Mutating a Nanobody Against Plasmid Stabilization Protein: A Worked Example

The target is plasmid stabilization protein from Chryseobacterium, and the binder is a nanobody, the single variable domain of a heavy-chain-only antibody.

Target sequence: MRIIFSEIASRSYEDIIEFLSRNWTEKEISLFIDEAEKVAEKLKKGKFNLYQKYSHNVRSALIGKKHVRMFFRKESEDLIKVLLFFDMRQDPQKLLDLLS

Starting nanobody sequence: QVQLVESGGGVVQTGDSLMLSCTVSGHSSSRFSIGWFRQTPRKQREFVAAIVHFSDEEIYGNSVKGRFTVSRDNAKNMVYLRMNSLKPEDTAVYFCAVTPYLSDRLPYPEYYSYWGQGTQVTVSS

This is the structural model for those sequences.
Amino acid sequence: MRIIFSEIASRSYEDIIEFLSRNWTEKEISLFIDEAEKVAEKLKKGKFNLYQKYSHNVRSALIGKKHVRMFFRKESEDLIKVLLFFDMRQDPQKLLDLLS
Amino acid sequence: QVQLVESGGGVVQTGDSLMLSCTVSGHSSSRFSIGWFRQTPRKQREFVAAIVHFSDEEIYGNSVKGRFTVSRDNAKNMVYLRMNSLKPEDTAVYFCAVTPYLSDRLPYPEYYSYWGQGTQVTVSS
């Protein structure tokens, strides 16, 4: 199973790390990275169906402090695309716009 | 915390191949994007190649595209740079470095948090 990142997914991941580096400890940054990596490794092993369904072919996982969700879509039998990392405390309309 | 050690440098002839290794300790290599840079007598480090965290996408500088291959072995916490068809212009000190960043920042050394000591590669004509 291959994983790719959308431009929005890469940027949102980096934005969260930048926010954490300004406001939180290195341990909290490491925890966020570690948890995102664990989800990615399970997805590479084909374990897409373990995660909470968002829509027909889109699922999500809680990352780190339980406010950030990683969203991903199954593109084909051998490809998963990571769509977005989103802090769920933000306006839900922003989530809908970014996933549209 | 994170320590990087490059190895595999040396003196070779034009057209030869060489493989550099970077050992990552203190954290798993799979937790970072890994970049290779090189330093010549010029002022700034030149981007050579990177392997992106999560996706394992490979990014290459224009001067090495098609000749160099970056790869990693997460079980061994190692990253490799295979250099084929070497030219005298490839003579430099080669550094590996790590960053949490994923994409359009990878060619830029200011986004890398930890650096190795460098290994010398010299390509004779």

Residues are numbered sequentially along each chain as shown. Nothing here was measured in a laboratory: the structures are computed models, and each mutation's effect is called from how confident a structure prediction model is in the resulting interface.

The first mutant is F54V+Y101I. In the parent, binder F54, in CDR2, packs against target F5, Y13, A36, E37 and A40, and its backbone hydrogen-bonds to K44. Binder Y101, in CDR3, lies against target E14 and E18. F54V+Y101I is expected to weaken the complex with the target. The model gives no reliable placement for either new side chain. Valine is much smaller than phenylalanine and may fill the space at 54 poorly, but the two mutations cannot be separated. The parent stays as it was.

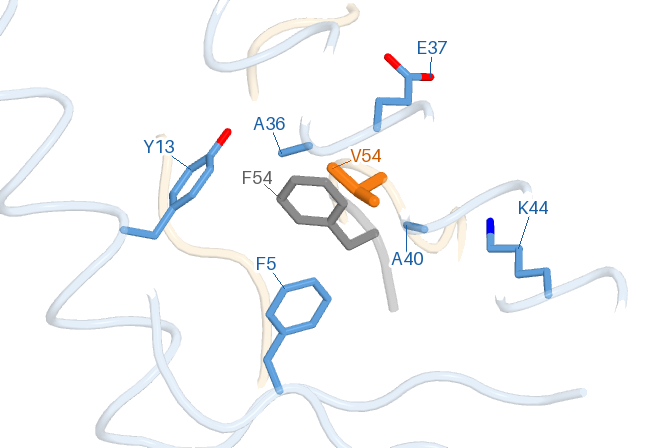
Close-up of F54V, with the old side chain in gray, the new one in orange and target residues F5, Y13, A36, E37, A40 and K44 in blue. Here and below, any dashes link polar atoms that lie close in one sampled model; some don't hold up in repeat predictions, and the text doesn't count them.

Next comes Y101V+L102F, made in the same parent. Y101 touches target E14 and E18. Its neighbor L102 packs on target F5, S10 and Y13, while its backbone hydrogen-bonds to E14. The mutant's predicted affinity for the target decreased. Its contacts cannot be read with confidence. One possible reason is size, since phenylalanine is bulkier than the leucine it replaces, though the loss of the tyrosine may matter as much. The parent is kept.

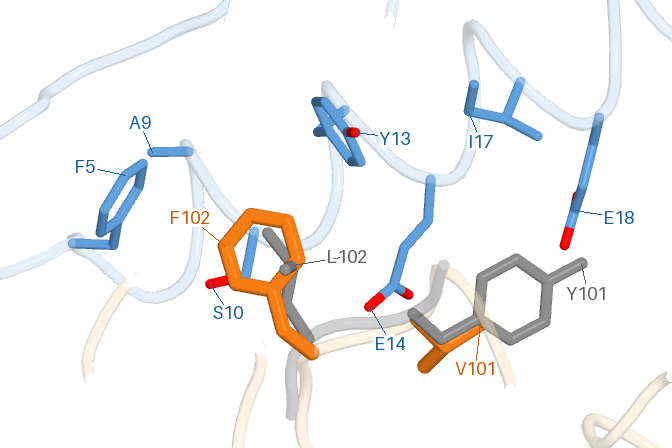
Close-up of Y101V and L102F beside target residues F5, A9, S10, Y13, E14, I17 and E18.

The third mutant, F54Q, changes position 54 alone, where the phenylalanine ring rests among target F5, Y13, A36, E37 and A40. The F54Q binder is likely looser than the parent, according to the prediction. No trustworthy pose shows where the glutamine goes. The likely reason is polarity: an uncharged but polar side chain is a poor substitute for an aromatic ring beside so many nonpolar neighbors. F54 remains in the parent.

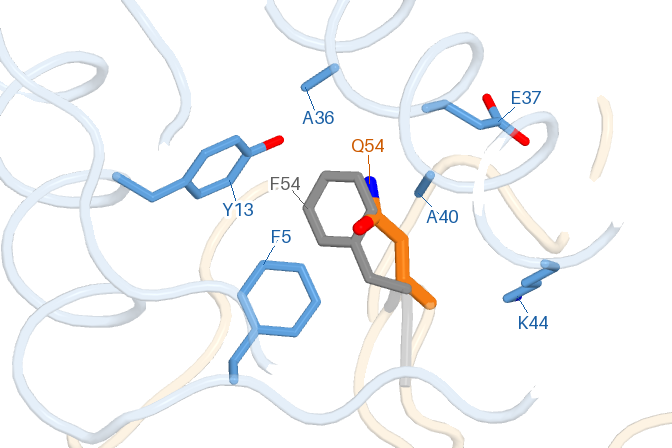
Close-up of F54Q with target residues F5, Y13, A36, E37, A40 and K44.

S30R+S55T alters two serines. Binder S30, in CDR1, hydrogen-bonds to target E37; S55, in CDR2, makes only marginal contact with target I3 and I4. The prediction places this mutant above the parent. R30 sits at the edge of contact with E37, while T55 now packs on target I4 and F5. Threonine's extra methyl group probably suits that nonpolar surface, but the share owed to each mutation is unknown. S30R+S55T is carried forward as the new parent.

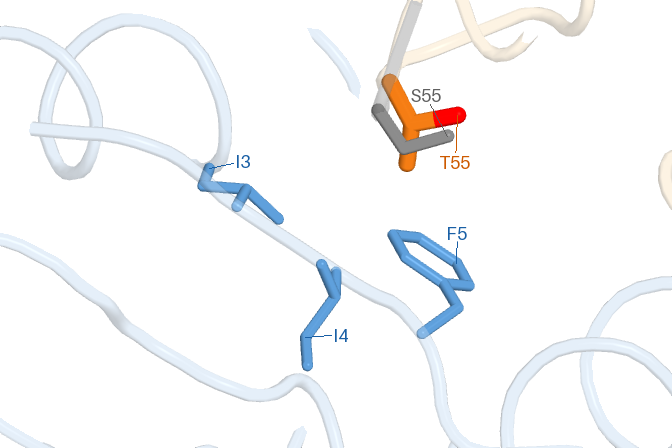
Close-up of S55T with target residues I3, I4 and F5.

L102V trims a CDR3 side chain that packs on target F5, S10 and Y13, at a position whose backbone also hydrogen-bonds to E14. By prediction, this mutant is an equivalent binder. V102 keeps all of those contacts, including the backbone hydrogen bond. Valine is slightly smaller than leucine but equally nonpolar, which probably explains why so little changes. The mutation is not adopted, and the parent retains L102.

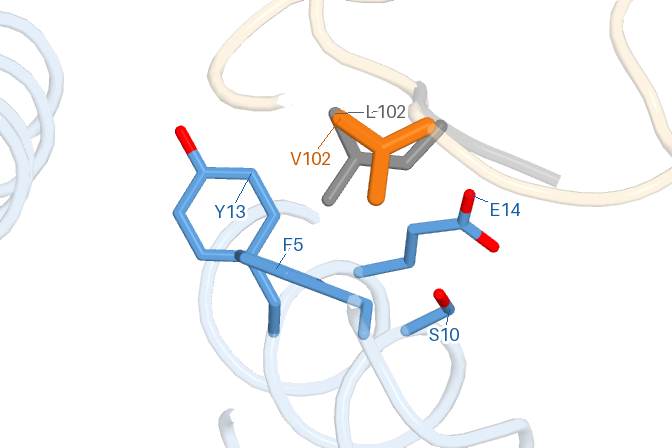
Close-up of L102V with target residues F5, S10, Y13 and E14.

R30S+P100E+Y101T+L102W changes four positions. In the parent, R30 grazes target E37, P100 packs on I17, Y101 packs on E14 and E18 and hydrogen-bonds to E18, and L102 occupies its site around F5, S10 and Y13. The mutant is expected to weaken the complex with the target, and by a large margin. The model does not settle on a dependable interface. P100E may contribute by bringing negative charge to a region that already holds target E14 and E18, but no single mutation can be blamed. The parent is unchanged.

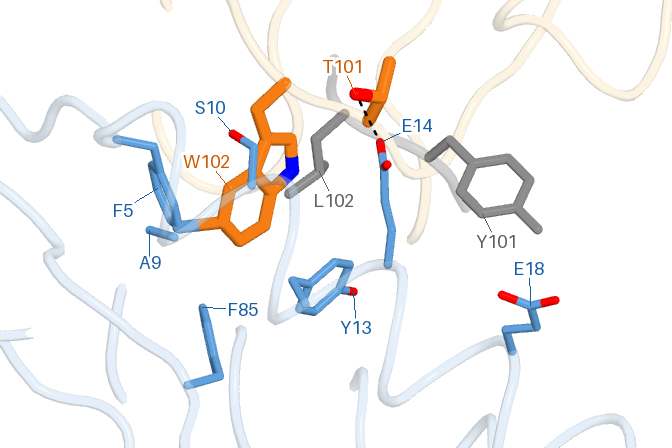
Close-up of Y101T and L102W with target residues F5, A9, S10, Y13, E14, E18 and F85.

H53L is a single mutation in CDR2. The parent's H53 hydrogen-bonds to target E37. The H53L mutant's predicted affinity for the target increased. L53 packs on target Y13 instead. Elsewhere, T55 adds contact with I3, and D56 forms a salt bridge with K44. A nonpolar leucine is a natural partner for the tyrosine ring, and this packing probably more than repays the lost hydrogen bond. H53L joins the parent.

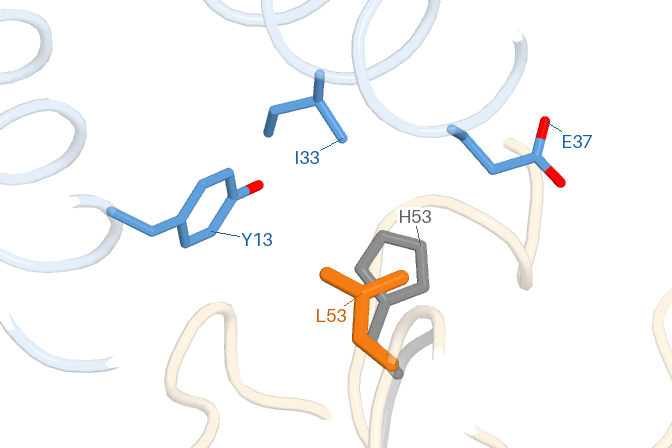
Close-up of H53L with target residues Y13, I33 and E37.

R31T+E58T follows. Binder R31, in CDR1, hydrogen-bonds to target S30 and packs on target S30 and I33; binder E58, in CDR2, has no steady contact with the target. This binder is likely much looser than the parent, in the model's judgment. Neither threonine can be placed with confidence. The parent's contacts do not explain so large a loss, nor do they show which mutation causes it. The parent stands.

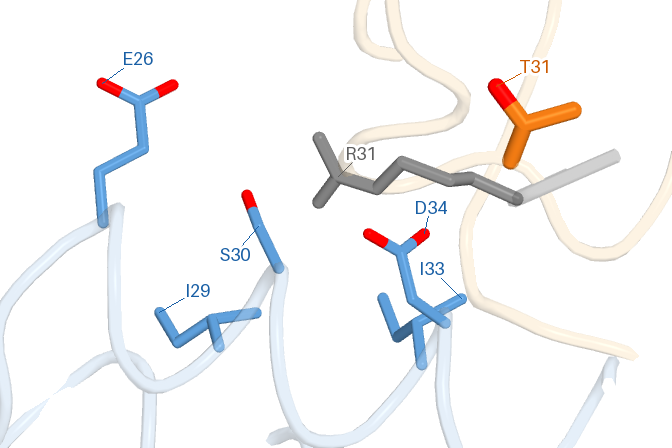
Close-up of R31T with target residues E26, I29, S30, I33 and D34.

F32Y adds a hydroxyl group to a CDR1 ring that makes no steady contact with the target. The prediction places the mutant level with the parent. Y32 does not reach the target either, so a neutral result is unsurprising. The parent keeps F32.

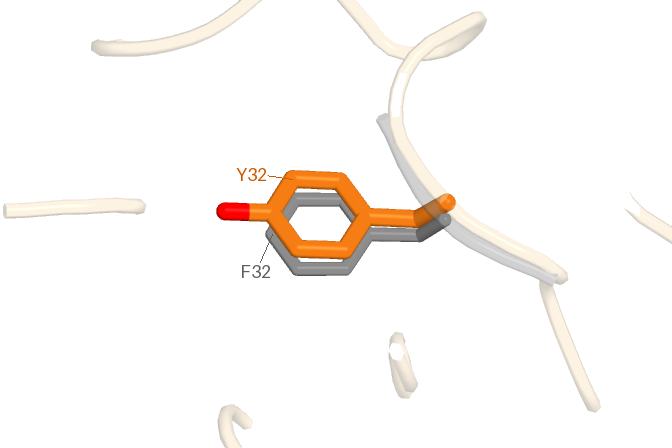
Close-up of F32Y, where no target residue is close enough to be drawn.

R31K+L102P returns to two familiar positions. R31 touches target S30 and I33, and L102 packs on F5, S10 and Y13 with its backbone hydrogen-bonded to E14. By prediction, the mutant is a badly impaired binder. Its interface cannot be resolved reliably. Lysine preserves the positive charge at 31, so the proline is the more disruptive change on chemical grounds, although this pair alone cannot prove it. The parent is kept.

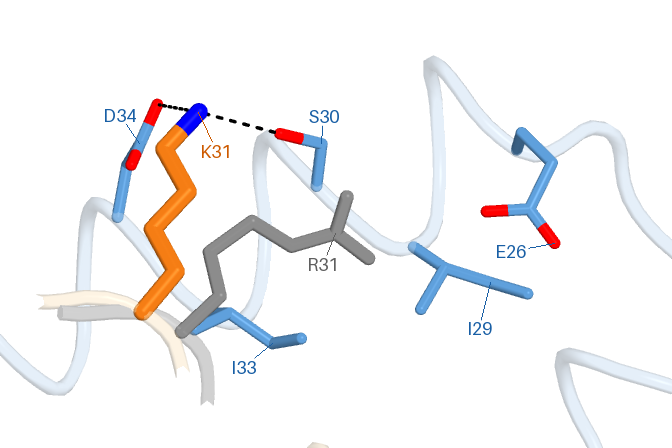
Close-up of R31K with target residues E26, I29, S30, I33 and D34.

In D56N+P100D, the first mutation removes the charge from a CDR2 residue that forms a salt bridge with target K44, and the second adds charge to a CDR3 residue that packs on target I17. The mutant is expected to weaken the complex with the target greatly. The binder shifts on the surface. N56 barely reaches E37, and D100 lies against E14, a residue of like charge. R30 gains a salt bridge with D34, R31 a backbone hydrogen bond to Y13 and F54 contact with I33, but R30 leaves E37, R31 leaves target S30 and F54 leaves A40. Unfavorable electrostatics at both mutated positions are the likely cause, in unknown proportion. The parent is unchanged.

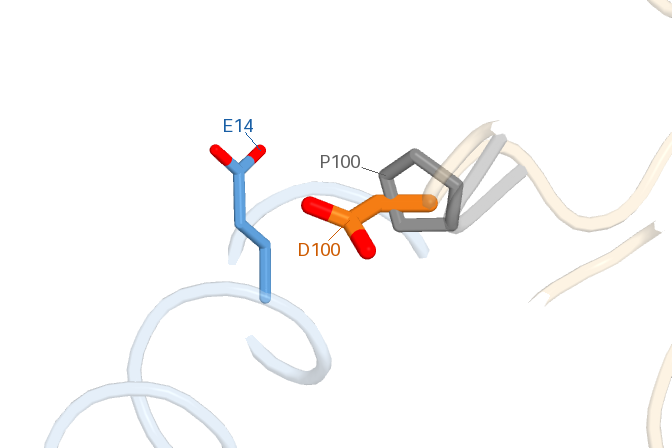
Close-up of P100D near target residue E14, with the old binder laid onto the new pose.

L53F+P100I+L102H+D104E spans CDR2 and CDR3. The parent's L53 packs on target Y13, P100 on I17, and L102 on F5, S10 and Y13; D104 forms a salt bridge with target R11. The mutant's predicted affinity for the target decreased sharply. No firm set of new contacts emerges. Histidine is more polar than leucine and may sit poorly against F5 and Y13, but the other three mutations could also be responsible. The parent remains.

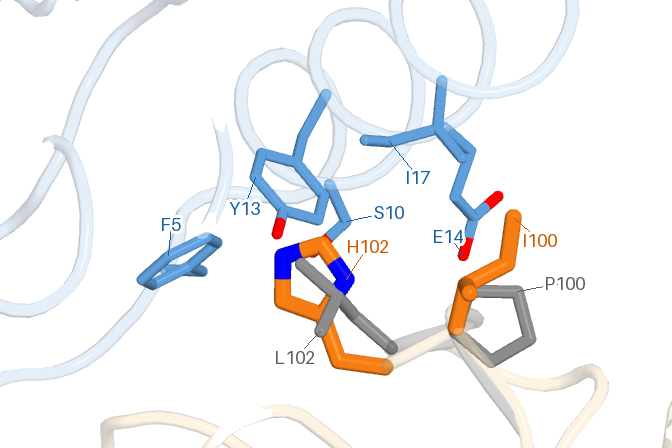
Close-up of P100I and L102H with target residues F5, S10, Y13, E14 and I17.

R30H tests position 30 by itself. In the current parent, R30 packs on target E37. The R30H binder is likely looser than the parent, again as a prediction. H30 loses E37 and comes only marginally near D34. Histidine is shorter than arginine and usually carries little positive charge at neutral pH, so it is probably a weaker partner for these acidic residues. R30 is retained.

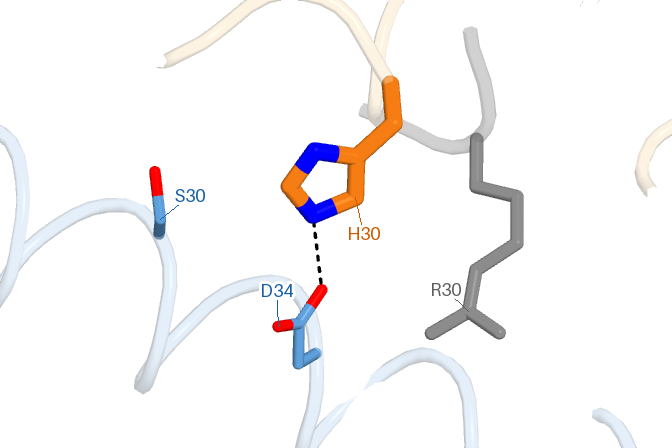
Close-up of R30H with target residues S30 and D34, with the old binder laid onto the new pose.

L102P now appears alone, replacing the leucine that packs on target F5, S10 and Y13 and whose backbone hydrogen-bonds to E14. The prediction places it far below the parent. The proline has no confidently modeled position. Because proline restricts the backbone, it may disturb a loop that depends on a backbone contact here. This mutation alone is enough for a large predicted loss, while the effect of R31K in the earlier pair stays unknown. The parent keeps L102.

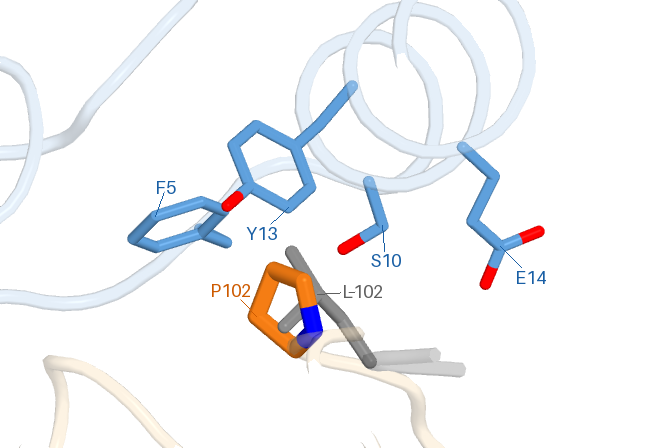
Close-up of L102P with target residues F5, S10, Y13 and E14.

R30N+F54L+Y101W+R105D makes four replacements. R30 packs on target E37; F54 has its broad contact around F5, Y13, A36, E37 and A40; Y101 meets E14 and E18. R105, in CDR3, forms salt bridges with E14 and E18, although target R11, of like charge, is close. By prediction, this is a severely impaired binder. The new contacts are too uncertain to interpret. Reversing the charge at 105 would set aspartate against two glutamates, a plausible contributor, but the loss cannot be divided among the four. The parent is unchanged.

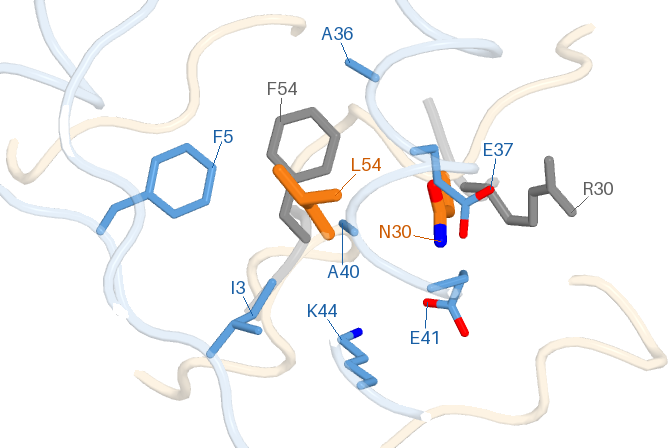
Close-up of R30N and F54L with target residues I3, F5, A36, E37, A40, E41 and K44, with the mutant laid onto the earlier design's pose.

F54L+Y101S+L102F+D104G also changes four positions: F54 and L102 in their largely nonpolar surroundings, Y101 against target E14 and E18, and D104 in its salt bridge with R11. The mutant is expected to weaken the complex with the target substantially. L54 keeps F5, Y13, A36 and E37 but loses A40, S101 hydrogen-bonds to target S10, and F102 packs on F5, A9, S10, Y13 and F85. G104 makes no steady contact. The binder shifts, and R30, R31 and P100 lose their contacts with E37, S30 and I17. The larger ring at 102 may help displace the loop, though this is uncertain in such a group. The parent stays.

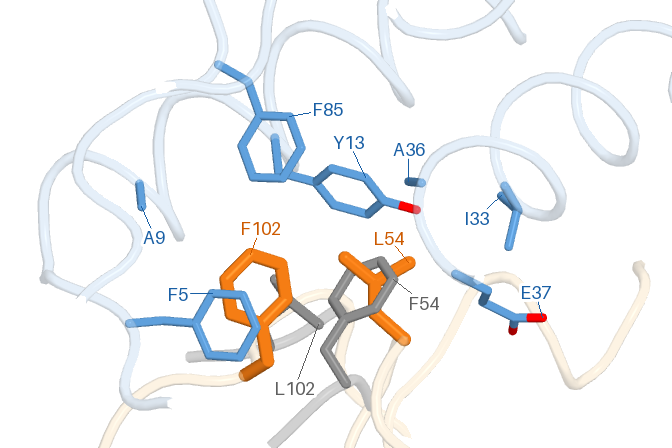
Close-up of F54L and L102F with target residues F5, A9, Y13, I33, A36, E37 and F85.

The last mutant is R31T+V52A+Y101H+D104G. R31 contacts target S30 and I33, V52 has no steady target contact, Y101 meets E14 and E18, and D104 forms a salt bridge with R11. The mutant's predicted affinity for the target increased. T31 packs on I33 and D34, and H101 packs on and hydrogen-bonds to E14; A52 and G104 make no steady contact. R30 gains a salt bridge with D34, despite the like charge of nearby K38, and L53 gains contact with I33. S103 loses its hydrogen bonds to E14, and R105 no longer sits near R11. Replacing R31 with a small, neutral residue may leave D34 more available to R30, but the gain belongs to the group. All four mutations are carried forward.

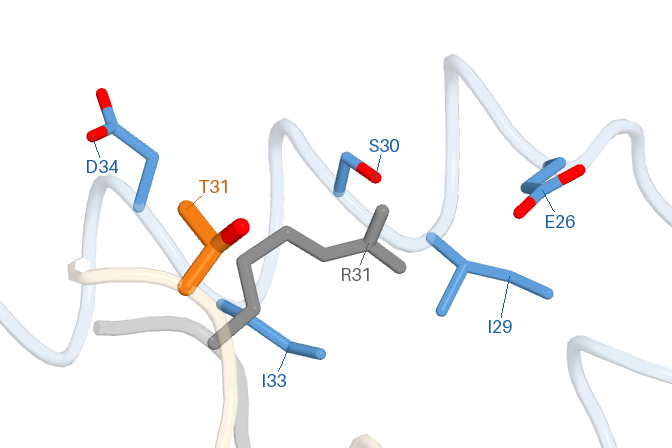
Close-up of R31T with target residues E26, I29, S30, I33 and D34.

This last mutant is the best design overall, predicted to bind far better than the starting nanobody, with moderate confidence in its interface. It carries S30R, R31T, V52A, H53L, S55T, Y101H and D104G.

Final nanobody sequence: QVQLVESGGGVVQTGDSLMLSCTVSGHSSRTFSIGWFRQTPRKQREFVAAIALFTDEEIYGNSVKGRFTVSRDNAKNMVYLRMNSLKPEDTAVYFCAVTPHLSGRLPYPEYYSYWGQGTQVTVSS

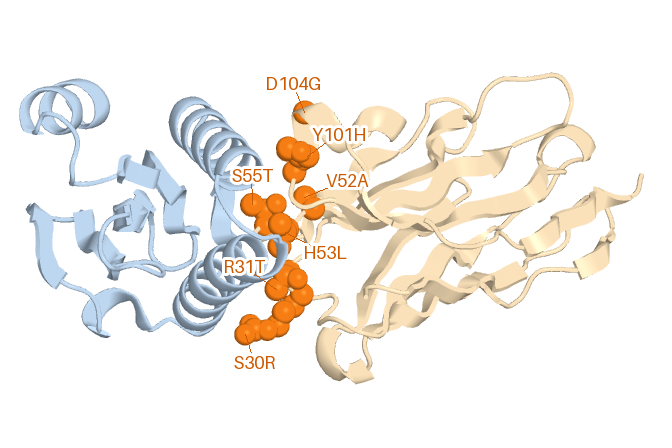
The whole final complex, with the target in pale blue, the binder in pale orange and the side chains that differ from the start as orange spheres.

What does this target want from a binder? The predictions favor a nonpolar core bordered by well-placed charge. At binder position 54, phenylalanine suits the surface formed by target F5, Y13, A36 and A40; glutamine alone is predicted to be worse, and valine and leucine appear only in losing groups. Position 102 favors a modest nonpolar side chain. Leucine and valine are predicted to be equivalent, proline alone is strongly disfavored, and the bulkier phenylalanine, tryptophan and histidine occur only in losing groups. Leucine at 53 is favored over histidine, and threonine at 55 is promising, though it arrived together with S30R.

Around this core, charge should complement the target. Arginine at 30 is favored over histidine near E37 and D34. Aspartate at 56 pairs with K44, and arginine at 105 faces E14; their replacements fared badly, but only in combination. Near E14 and E18, added negative charge is best avoided, as the groups containing P100E, P100D and R105D suggest. Proline at 100, resting on I17, has no successful replacement here.

Other positions call for more caution. Histidine at 101 works within the final group, while the other replacements tried there appear only in losing ones. Threonine at 31 occurs in both a losing pair and the final group, so its effect depends on context or is masked by its companions. The salt bridge from D104 to R11 appears dispensable in the final combination, but no mutant tests its removal alone.